A nanobody against the ferredoxin of a Ralstonia naphthalene dioxygenase

The starting design is a nanobody of 122 residues that finds no well-defined seat on its target, the ferredoxin component of the naphthalene 1,2-dioxygenase/salicylate 5-hydroxylase systems of Ralstonia sp. Every structure here is modelled, and every effect on binding is a computed judgement of that modelled interface, not a measurement.

Target sequence: MTQNWIDAACLDDIPEGDVVGVKVNGKEIALYEVEGEIYATDNLCTHGAARMSDGFLEGREIECPLHQGRFDVCTGKALCTPLTKDIKTYPVKIENMRVMLKME

Starting nanobody: DVQLVESGGGLVQPGGSLRLSCAASGFTFSLYAMGWFRQAPGKEREFIGAILPGGGGTWYAYSEKGRFTISRDNSKNTLYLQMNSLRPEDTAVYYCAAKAMSLTKKGGRTYWGQGTLVTVSS

Backbone model:
């Protein structure tokens, strides 16, 4: 009841092996395609205002612009140093070719 | 439609320098972030660094040690990678990449060049 599945994007709008940014209920979300699965994180980097969707995705790792950091997009864990804060992830499901996010 | 063509690769001795270029066409170059990657034989392609559309912001892979400098000339639609103090382990095919800014609801796409070979050897 306090959490809703919200329509974030058409599945076809997410390029294979890449990341895109979308706005869902006023919040910027990054959507990633990794090996047939869709993942979601906050789009703003934990260090600053840079966007994940402006970075480069290689496999399941995203390079955060301007902060020289790397994150695992499937778990949200920072990969480059224990001093980098993890990024928030969101549950994802696909219904009728729509990417649905679980948000509050 | 989109084309990225790297050049400037070749054979160079250890300790040497090399400047790679990436000529871009088929899109509005000044609106794209640009990046450099490389792939050594038998290894996965790895990120080197990238530069914002306006050229005012660059970032480099954590493992990069300050030997490489990325720049761009938006009037020539060209991306550059200056490589100094080259080592045999820098031997790889170097690729440029273009990333559409993710300001649209449809998101960005990454475009790749064909690569240029750099060999660092005595």
């Amino acid at each position: 009841m306090t959490q809703n599945w919200i329509d974030a994007a058409c599945l076809d709008d997410i390029p294979e092996g890449d990341v895109v940014g979308v706005k869902v209920n006023g919040k910027e979300i990054a959507l990633y395609e990794v090996e047939g699965e869709i993942y979601a994180t906050d789009n703003l980097c934990t260090h600053g205002a840079a966007r994940m969707s402006d970075g480069f995705l290689e496999g399941r790792e995203i390079e955060c612009p301007l902060h020289q950091g790397r994150f695992d997009v499937c778990t949200g864990k920072a990969l480059c140093t224990p001093l980098t804060k993890d990024i928030k992830t969101y549950p994802v499901k696909i219904e009728n070719m729509r990417v649905m996010l679980k948000m509050e | 439609d989109v084309q990225l063509v790297e050049s400037g690769g070749g054979l160079v001795q250890p300790g040497g320098s090399l400047r790679l270029s990436c000529a871009a066409s088929g899109f509005t170059f000044s609106l794209y972030a640009m990046g450099w990657f490389r792939q050594a034989p038998g290894k996965e392609r790895e990120f080197i660094g990238a530069i914002l559309p306006g050229g005012g912001g660059t970032w480099y892979a954590y493992s990069e040690k300050g030997r490489f400098t990325i720049s761009r000339d938006n009037s020539k639609n060209t991306l550059y990678l200056q490589m100094n103090s080259l080592r045999p382990e820098d031997t790889a095919v170097y690729y440029c990449a273009a990333k559409a800014m993710s300001l649209t609801k449809k998101g960005g796409r990454t475009y790749w060049g064909q690569g240029t070979l750099v060999t660092v050897s005595s």

Residues are numbered sequentially along each chain, without an antibody numbering scheme. Each design is made by changing the incumbent, the best nanobody so far.

A33I/K105L/G107P brings a predicted gain and becomes the incumbent. The nanobody now has a defined position, with I33 in CDR1 against target D54 and F56. In CDR3, L105 meets target V22 and P107 grazes target D13. Added nonpolar surface and a stiffer loop may both help, but no single change can take the credit.

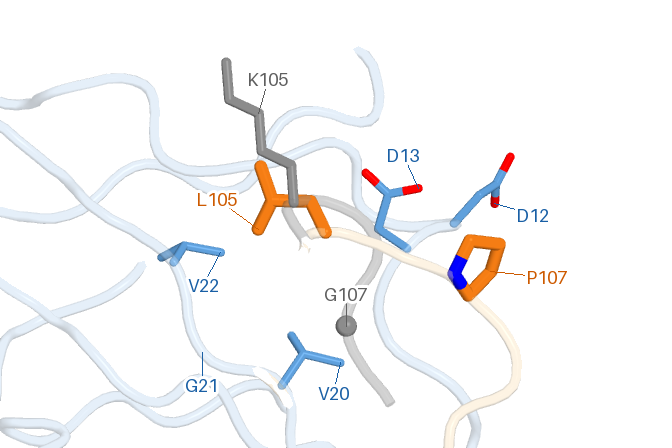
K105L and G107P near target D13, V20 and V22, with old side chains in gray, new ones in orange and target residues in blue. The close-ups each come from a single predicted structure, whose polar contacts are dashed; the description keeps to bonds found in a majority of the models.

T110K, in CDR3, gives a large predicted loss. The threonine hydrogen-bonds to target D18 through both side chain and backbone and rests against target F56; with lysine, the nanobody has no reliable placement. A positive charge might seem to suit the aspartate, but the long side chain probably fits this close contact poorly.

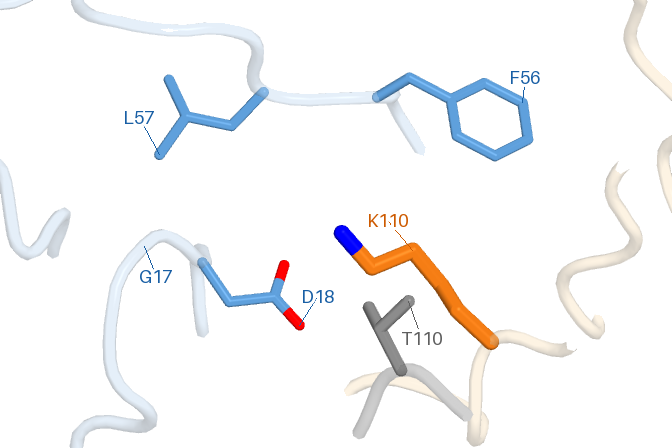
T110K beside target G17, D18, F56 and L57.

With K99L, also in CDR3, predicted affinity falls steeply. The lysine forms a salt bridge with target D18, donates a hydrogen bond to the backbone of target G55 and lies along target F56. Leucine can supply only the nonpolar part of this, which may be why the modelled complex becomes uncertain.

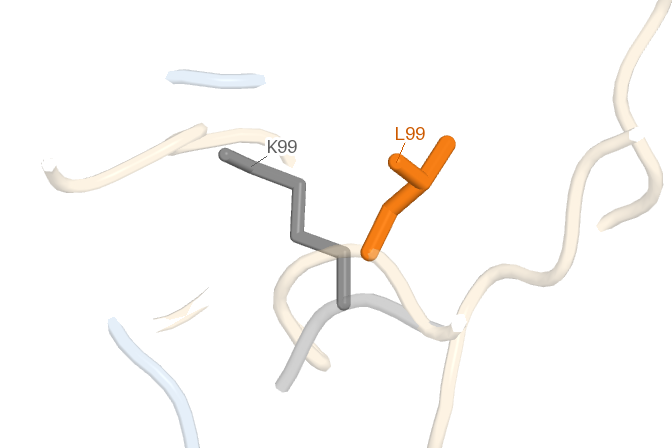
K99L, with the earlier nanobody superimposed on the new pose.

T110H is predicted to be harmless, though no improvement, so threonine stays. Histidine lies against target D18 and keeps a hydrogen bond to it, while the backbone bond and the contact with target F56 go. Elsewhere, binder F47 reaches that phenylalanine and binder Y62 bonds to target T81. Set beside the lysine result, this suggests that a well-placed hydrogen bond matters more here than charge.

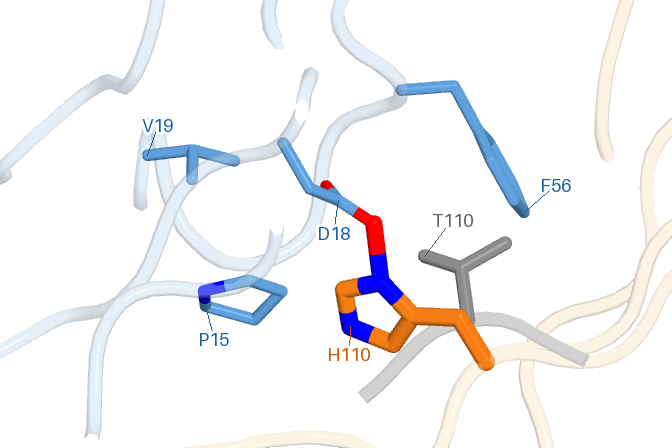
T110H with target P15, D18, V19 and F56.

A50Y/W59F/R109Y is predicted to impair binding severely. In the incumbent's CDR2, A50 touches target F56 and W59 covers target P65, L66 and H67, while R109 in CDR3 brushes target P15 and D18. No convincing arrangement survives. Crowding at position 50 and a smaller ring at 59 are plausible causes that this design cannot separate.

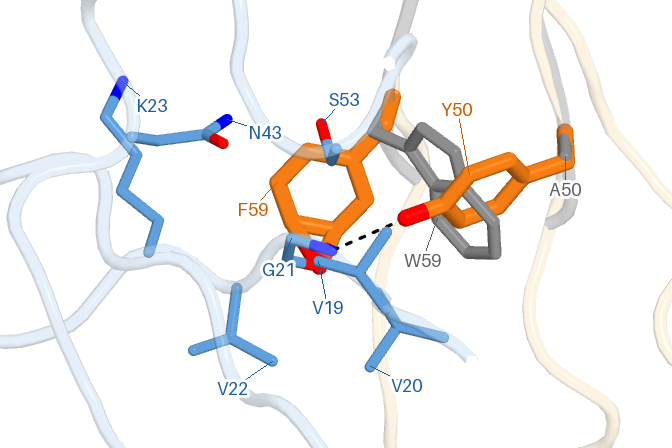
W59F and A50Y, with the earlier nanobody overlaid on the new pose, near target V19 to K23, N43 and S53.

T58W leaves predicted affinity about level and is not kept. Either residue at this CDR2 position only skims target L66, so the large ring seems to find little to cover. Binder Y62 and K65 gain contact with target Q68 to no evident benefit.

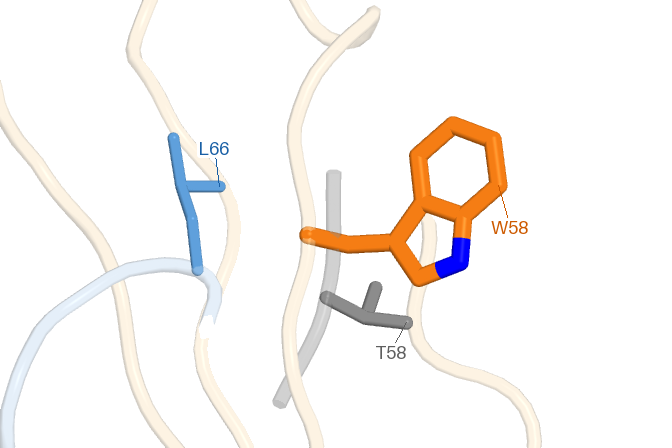
T58W next to target L66.

Y32N/M101D/S102T yields neither a predicted gain nor a loss, and the incumbent stands. Position 32 in CDR1 has no lasting contact before or after. In CDR3, position 101 gives up its packing against target D54, and position 102 trades a backbone hydrogen bond to that residue for a faint touch. New contacts, including binder L105 with target G21 and E28, may compensate.

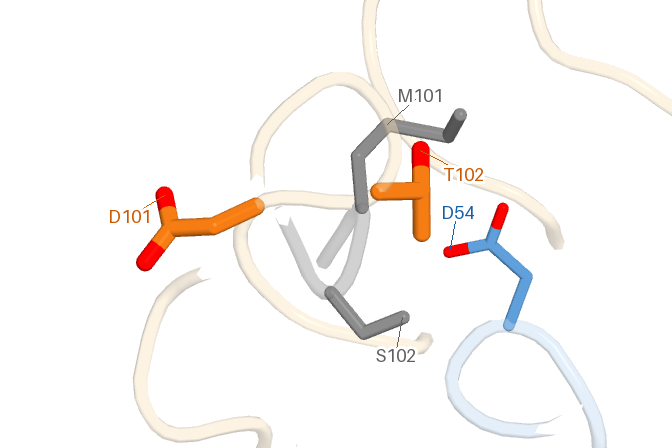
S102T and M101D near target D54, with the earlier nanobody laid over the new pose.

G35W is predicted to be very harmful. This CDR1 glycine lies just within reach of target F56, and with tryptophan the nanobody loses its defined seat. The lack of a side chain probably leaves room for the target's ring, room that an indole would fill.

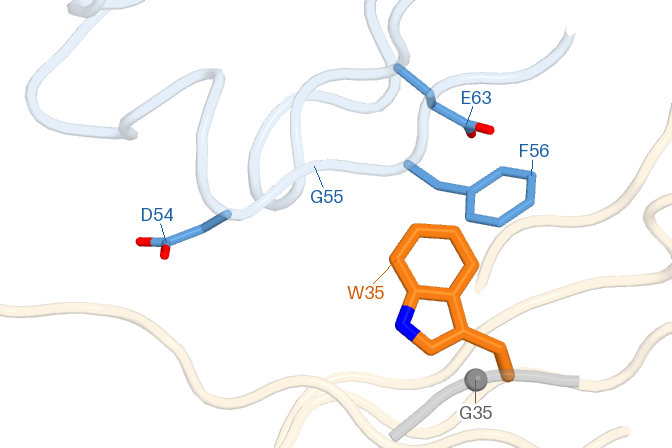
G35W with target D54, G55, F56 and E63.

With A100P, predicted affinity rises, and this design becomes the incumbent. Neither alanine nor proline holds a contact with the target, although the backbone of binder F47 gains a hydrogen bond to target E58. Proline restricts backbone rotation and may steady CDR3 next to K99, but the contacts alone do not establish the reason.

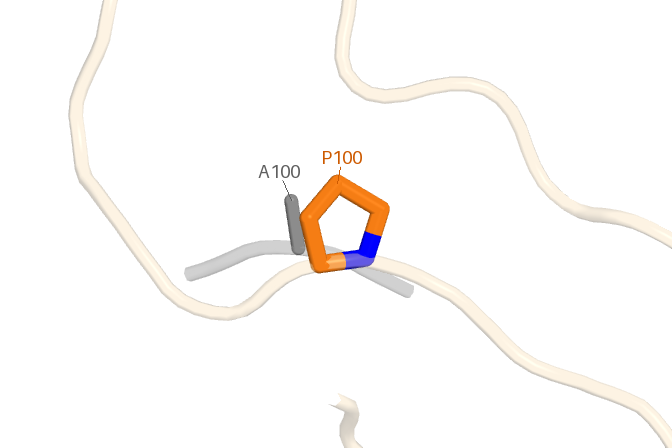
The A100P change in the nanobody.

A98M/L103N/P107V, all in CDR3, produces a heavy predicted loss. Position 98 still only grazes target F56, and position 107 loses target D13. Where L103 brushed target R51, N103 forms hydrogen bonds with target V19, G21, S53 and D54. Meanwhile binder I33 leaves target D54, binder W59 leaves target L66, and binder K99 loses a bond to the backbone of target S53. The new polar network may come at the expense of better contacts, though the responsible change is not isolated.

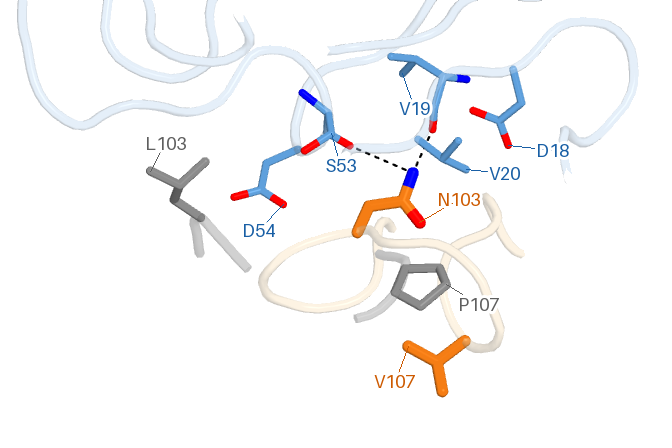
L103N and P107V near target D18, V19, V20, S53 and D54, with the earlier nanobody superimposed on the new pose.

G35I sends predicted affinity sharply down. Glycine's light touch on target F56 gives way to a complex with no dependable geometry. A branched aliphatic group thus fares like the aromatic one, supporting the inference that this position needs empty space.

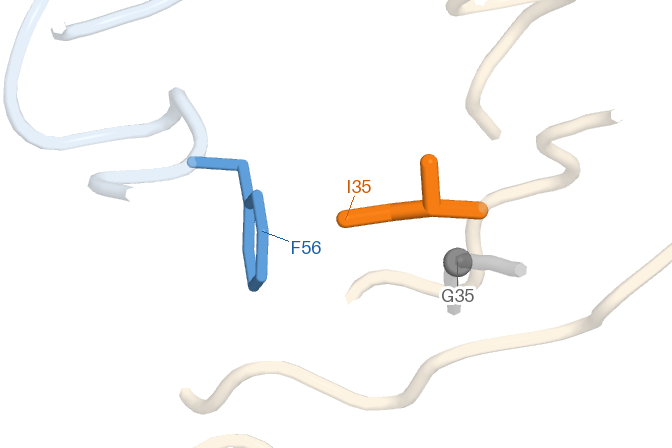
G35I beside target F56.

W59Y is predicted to impair binding. Tryptophan spans target P65 and L66, whereas tyrosine reaches only the proline. Binder L52 also loses target L66, and binder A50 loses target F56. The smaller, more polar ring seems a poorer cover for this nonpolar stretch of loop.

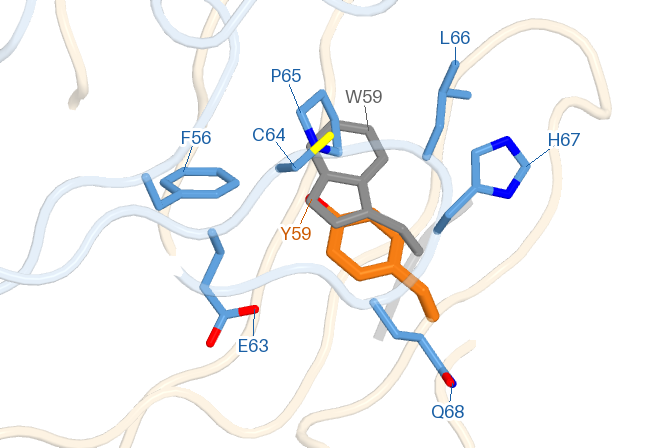
W59Y with target F56 and the segment from E63 to Q68.

L105S makes little difference to predicted binding and is not carried forward. Serine drops the leucine's contact with target V22, while binder R45 gains a salt bridge with target E58. Either the nonpolar contact contributes little or the new ion pair offsets its loss.

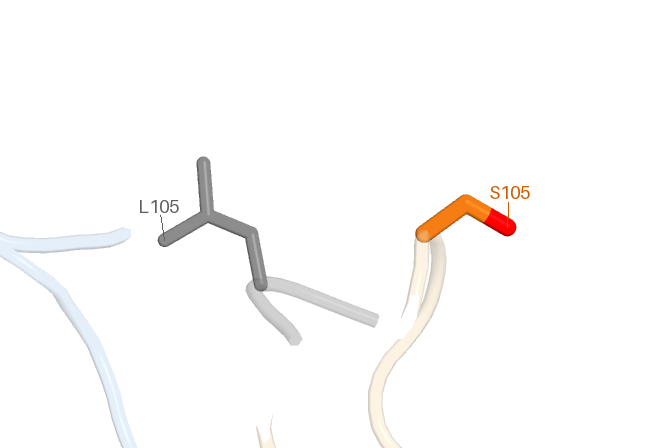
L105S, with the earlier nanobody overlaid on the new pose.

G57S/L105P/P107L is predicted to be neutral, leaving the incumbent in place. Position 57 in CDR2 stays at the fringe of target L66. Binder P105 touches both target V22 and D13, taking over the aspartate contact that position 107 gives up. This part of CDR3 appears able to meet the same patch in different ways.

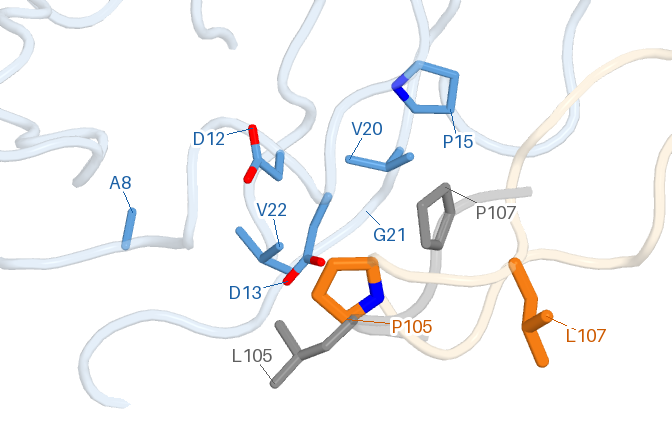
L105P and P107L near target D13, P15, V20 and V22.

For K99H, the predicted loss is large. In the incumbent, the lysine pairs with target D18, bonds to the backbone of target S53 and G55, and flanks target F56. With histidine, the nanobody cannot be placed with confidence. Both histidine and leucine lack lysine's reach and dependable positive charge, which this site seems to require.

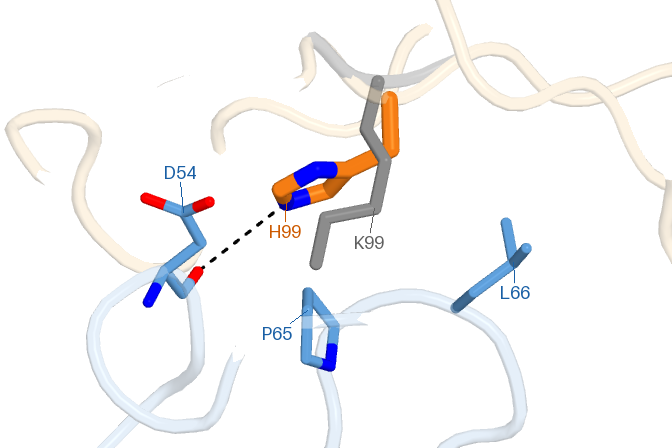
K99H near target D54, P65 and L66, with the earlier nanobody laid over the new pose.

P107D holds predicted affinity about where it is, and proline is retained. Aspartate loses the contact with target D13, while binder M101 and S102 settle against target D54 and S53, respectively. The proline therefore looks dispensable in this setting.

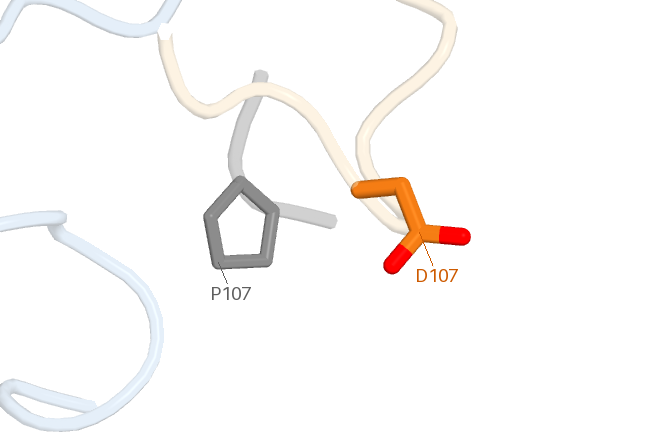
P107D, with the earlier nanobody superimposed on the new pose.

T104D is predicted to be slightly helpful and enters the incumbent. Neither residue at this CDR3 position keeps a contact with the target, but binder W59 extends to target H67 and binder M101 meets target D54. Any benefit is probably indirect, perhaps through the shape of the loop.

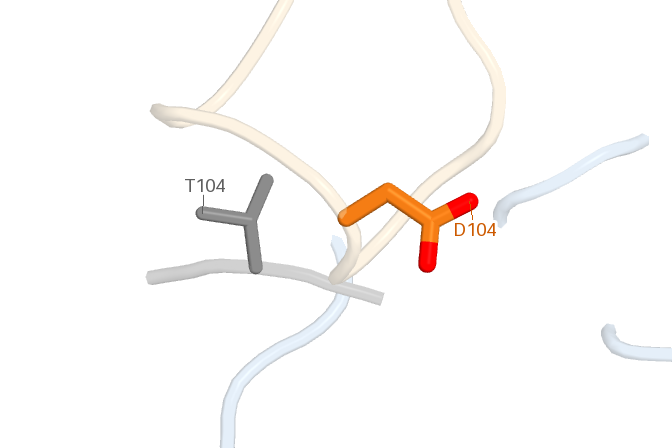
T104D, with the earlier nanobody overlaid on the new pose.

W59R causes a steep fall in predicted affinity. Arginine keeps target P65 and H67, adds a salt bridge to target E63 and bonds to the backbone of target C64 and H67. Yet both it and binder L52 lose target L66, just as happens with tyrosine. The likely lesson is that added polar bonds, which must compete with water, do not repay uncovering that leucine.

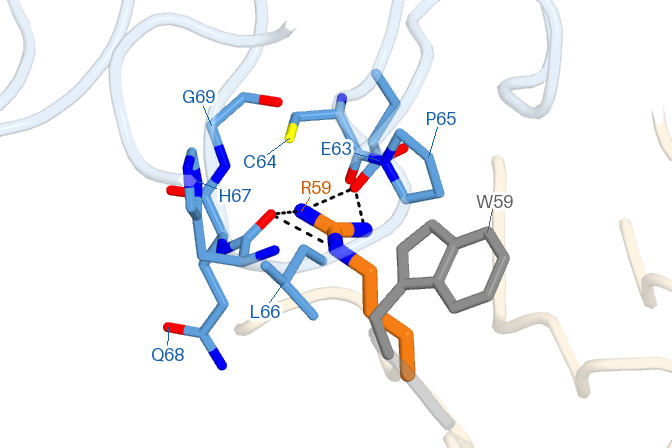
W59R along the target segment from E63 to G69.

I33H/A50F/R109Y is predicted to do great harm to binding. In the incumbent, I33 lies against target D54 and F56, A50 also meets that phenylalanine, and R109 rests on target P15. Afterwards the nanobody has no settled orientation. Both designs with an aromatic residue at position 50 fare badly, which fits crowding, but both also carry R109Y and another change, so the cause stays open.

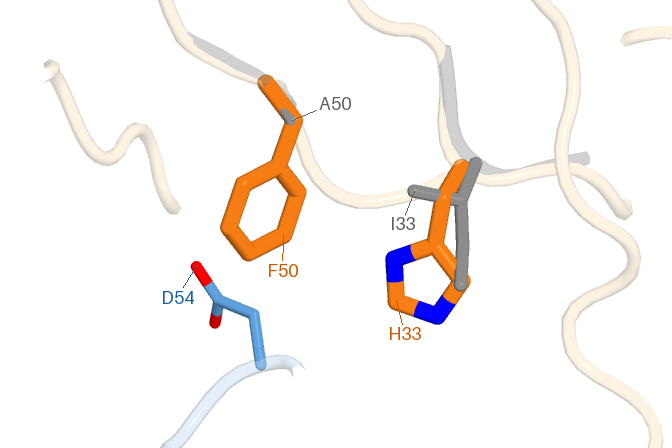
I33H and A50F near target D54, with the earlier nanobody laid over the new pose.

The best design overall carries A33I/A100P/T104D/K105L/G107P. It is predicted to bind far better than the starting nanobody, although its interface is modelled with only moderate confidence.

Final nanobody: DVQLVESGGGLVQPGGSLRLSCAASGFTFSLYIMGWFRQAPGKEREFIGAILPGGGGTWYAYSEKGRFTISRDNSKNTLYLQMNSLRPEDTAVYYCAAKPMSLDLKPGRTYWGQGTLVTVSS

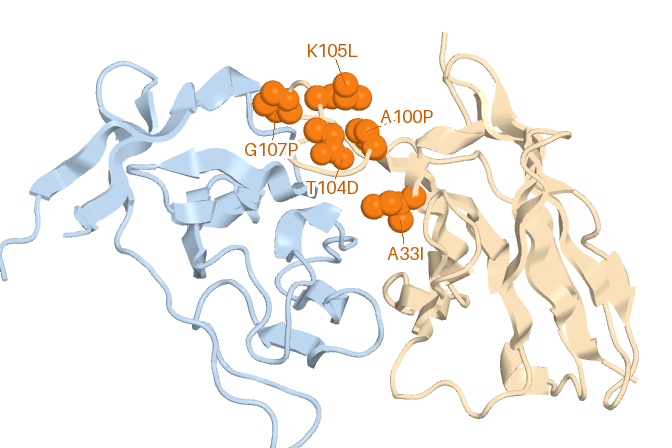
The whole final complex, with the target in pale blue, the nanobody in pale orange and side chains that differ from the start as orange spheres.

The predictions favor a binder that surrounds target F56 without crowding it. Binder I33, F37, A50, A97, K99 and T110 line that ring, and G35 appears to leave it room. Target D18 is best served by lysine at binder position 99 and a hydrogen-bonding threonine or histidine at 110. The target loop from P65 to H67 favors the broad face of tryptophan at position 59, with binder L52 helping to cover target L66. Around this core, binder R45 pairs with target E58, and binder S102 bonds to target S53 and D54.

Within CDR3, the predictions favor proline at 100 and, slightly, aspartate at 104, neither through direct contact, while positions 105 and 107 accept varied side chains. They argue against bulk at 35 and possibly 50, lysine at 110, replacing the lysine at 99, and trading the nonpolar cover at 59 for polar bonds.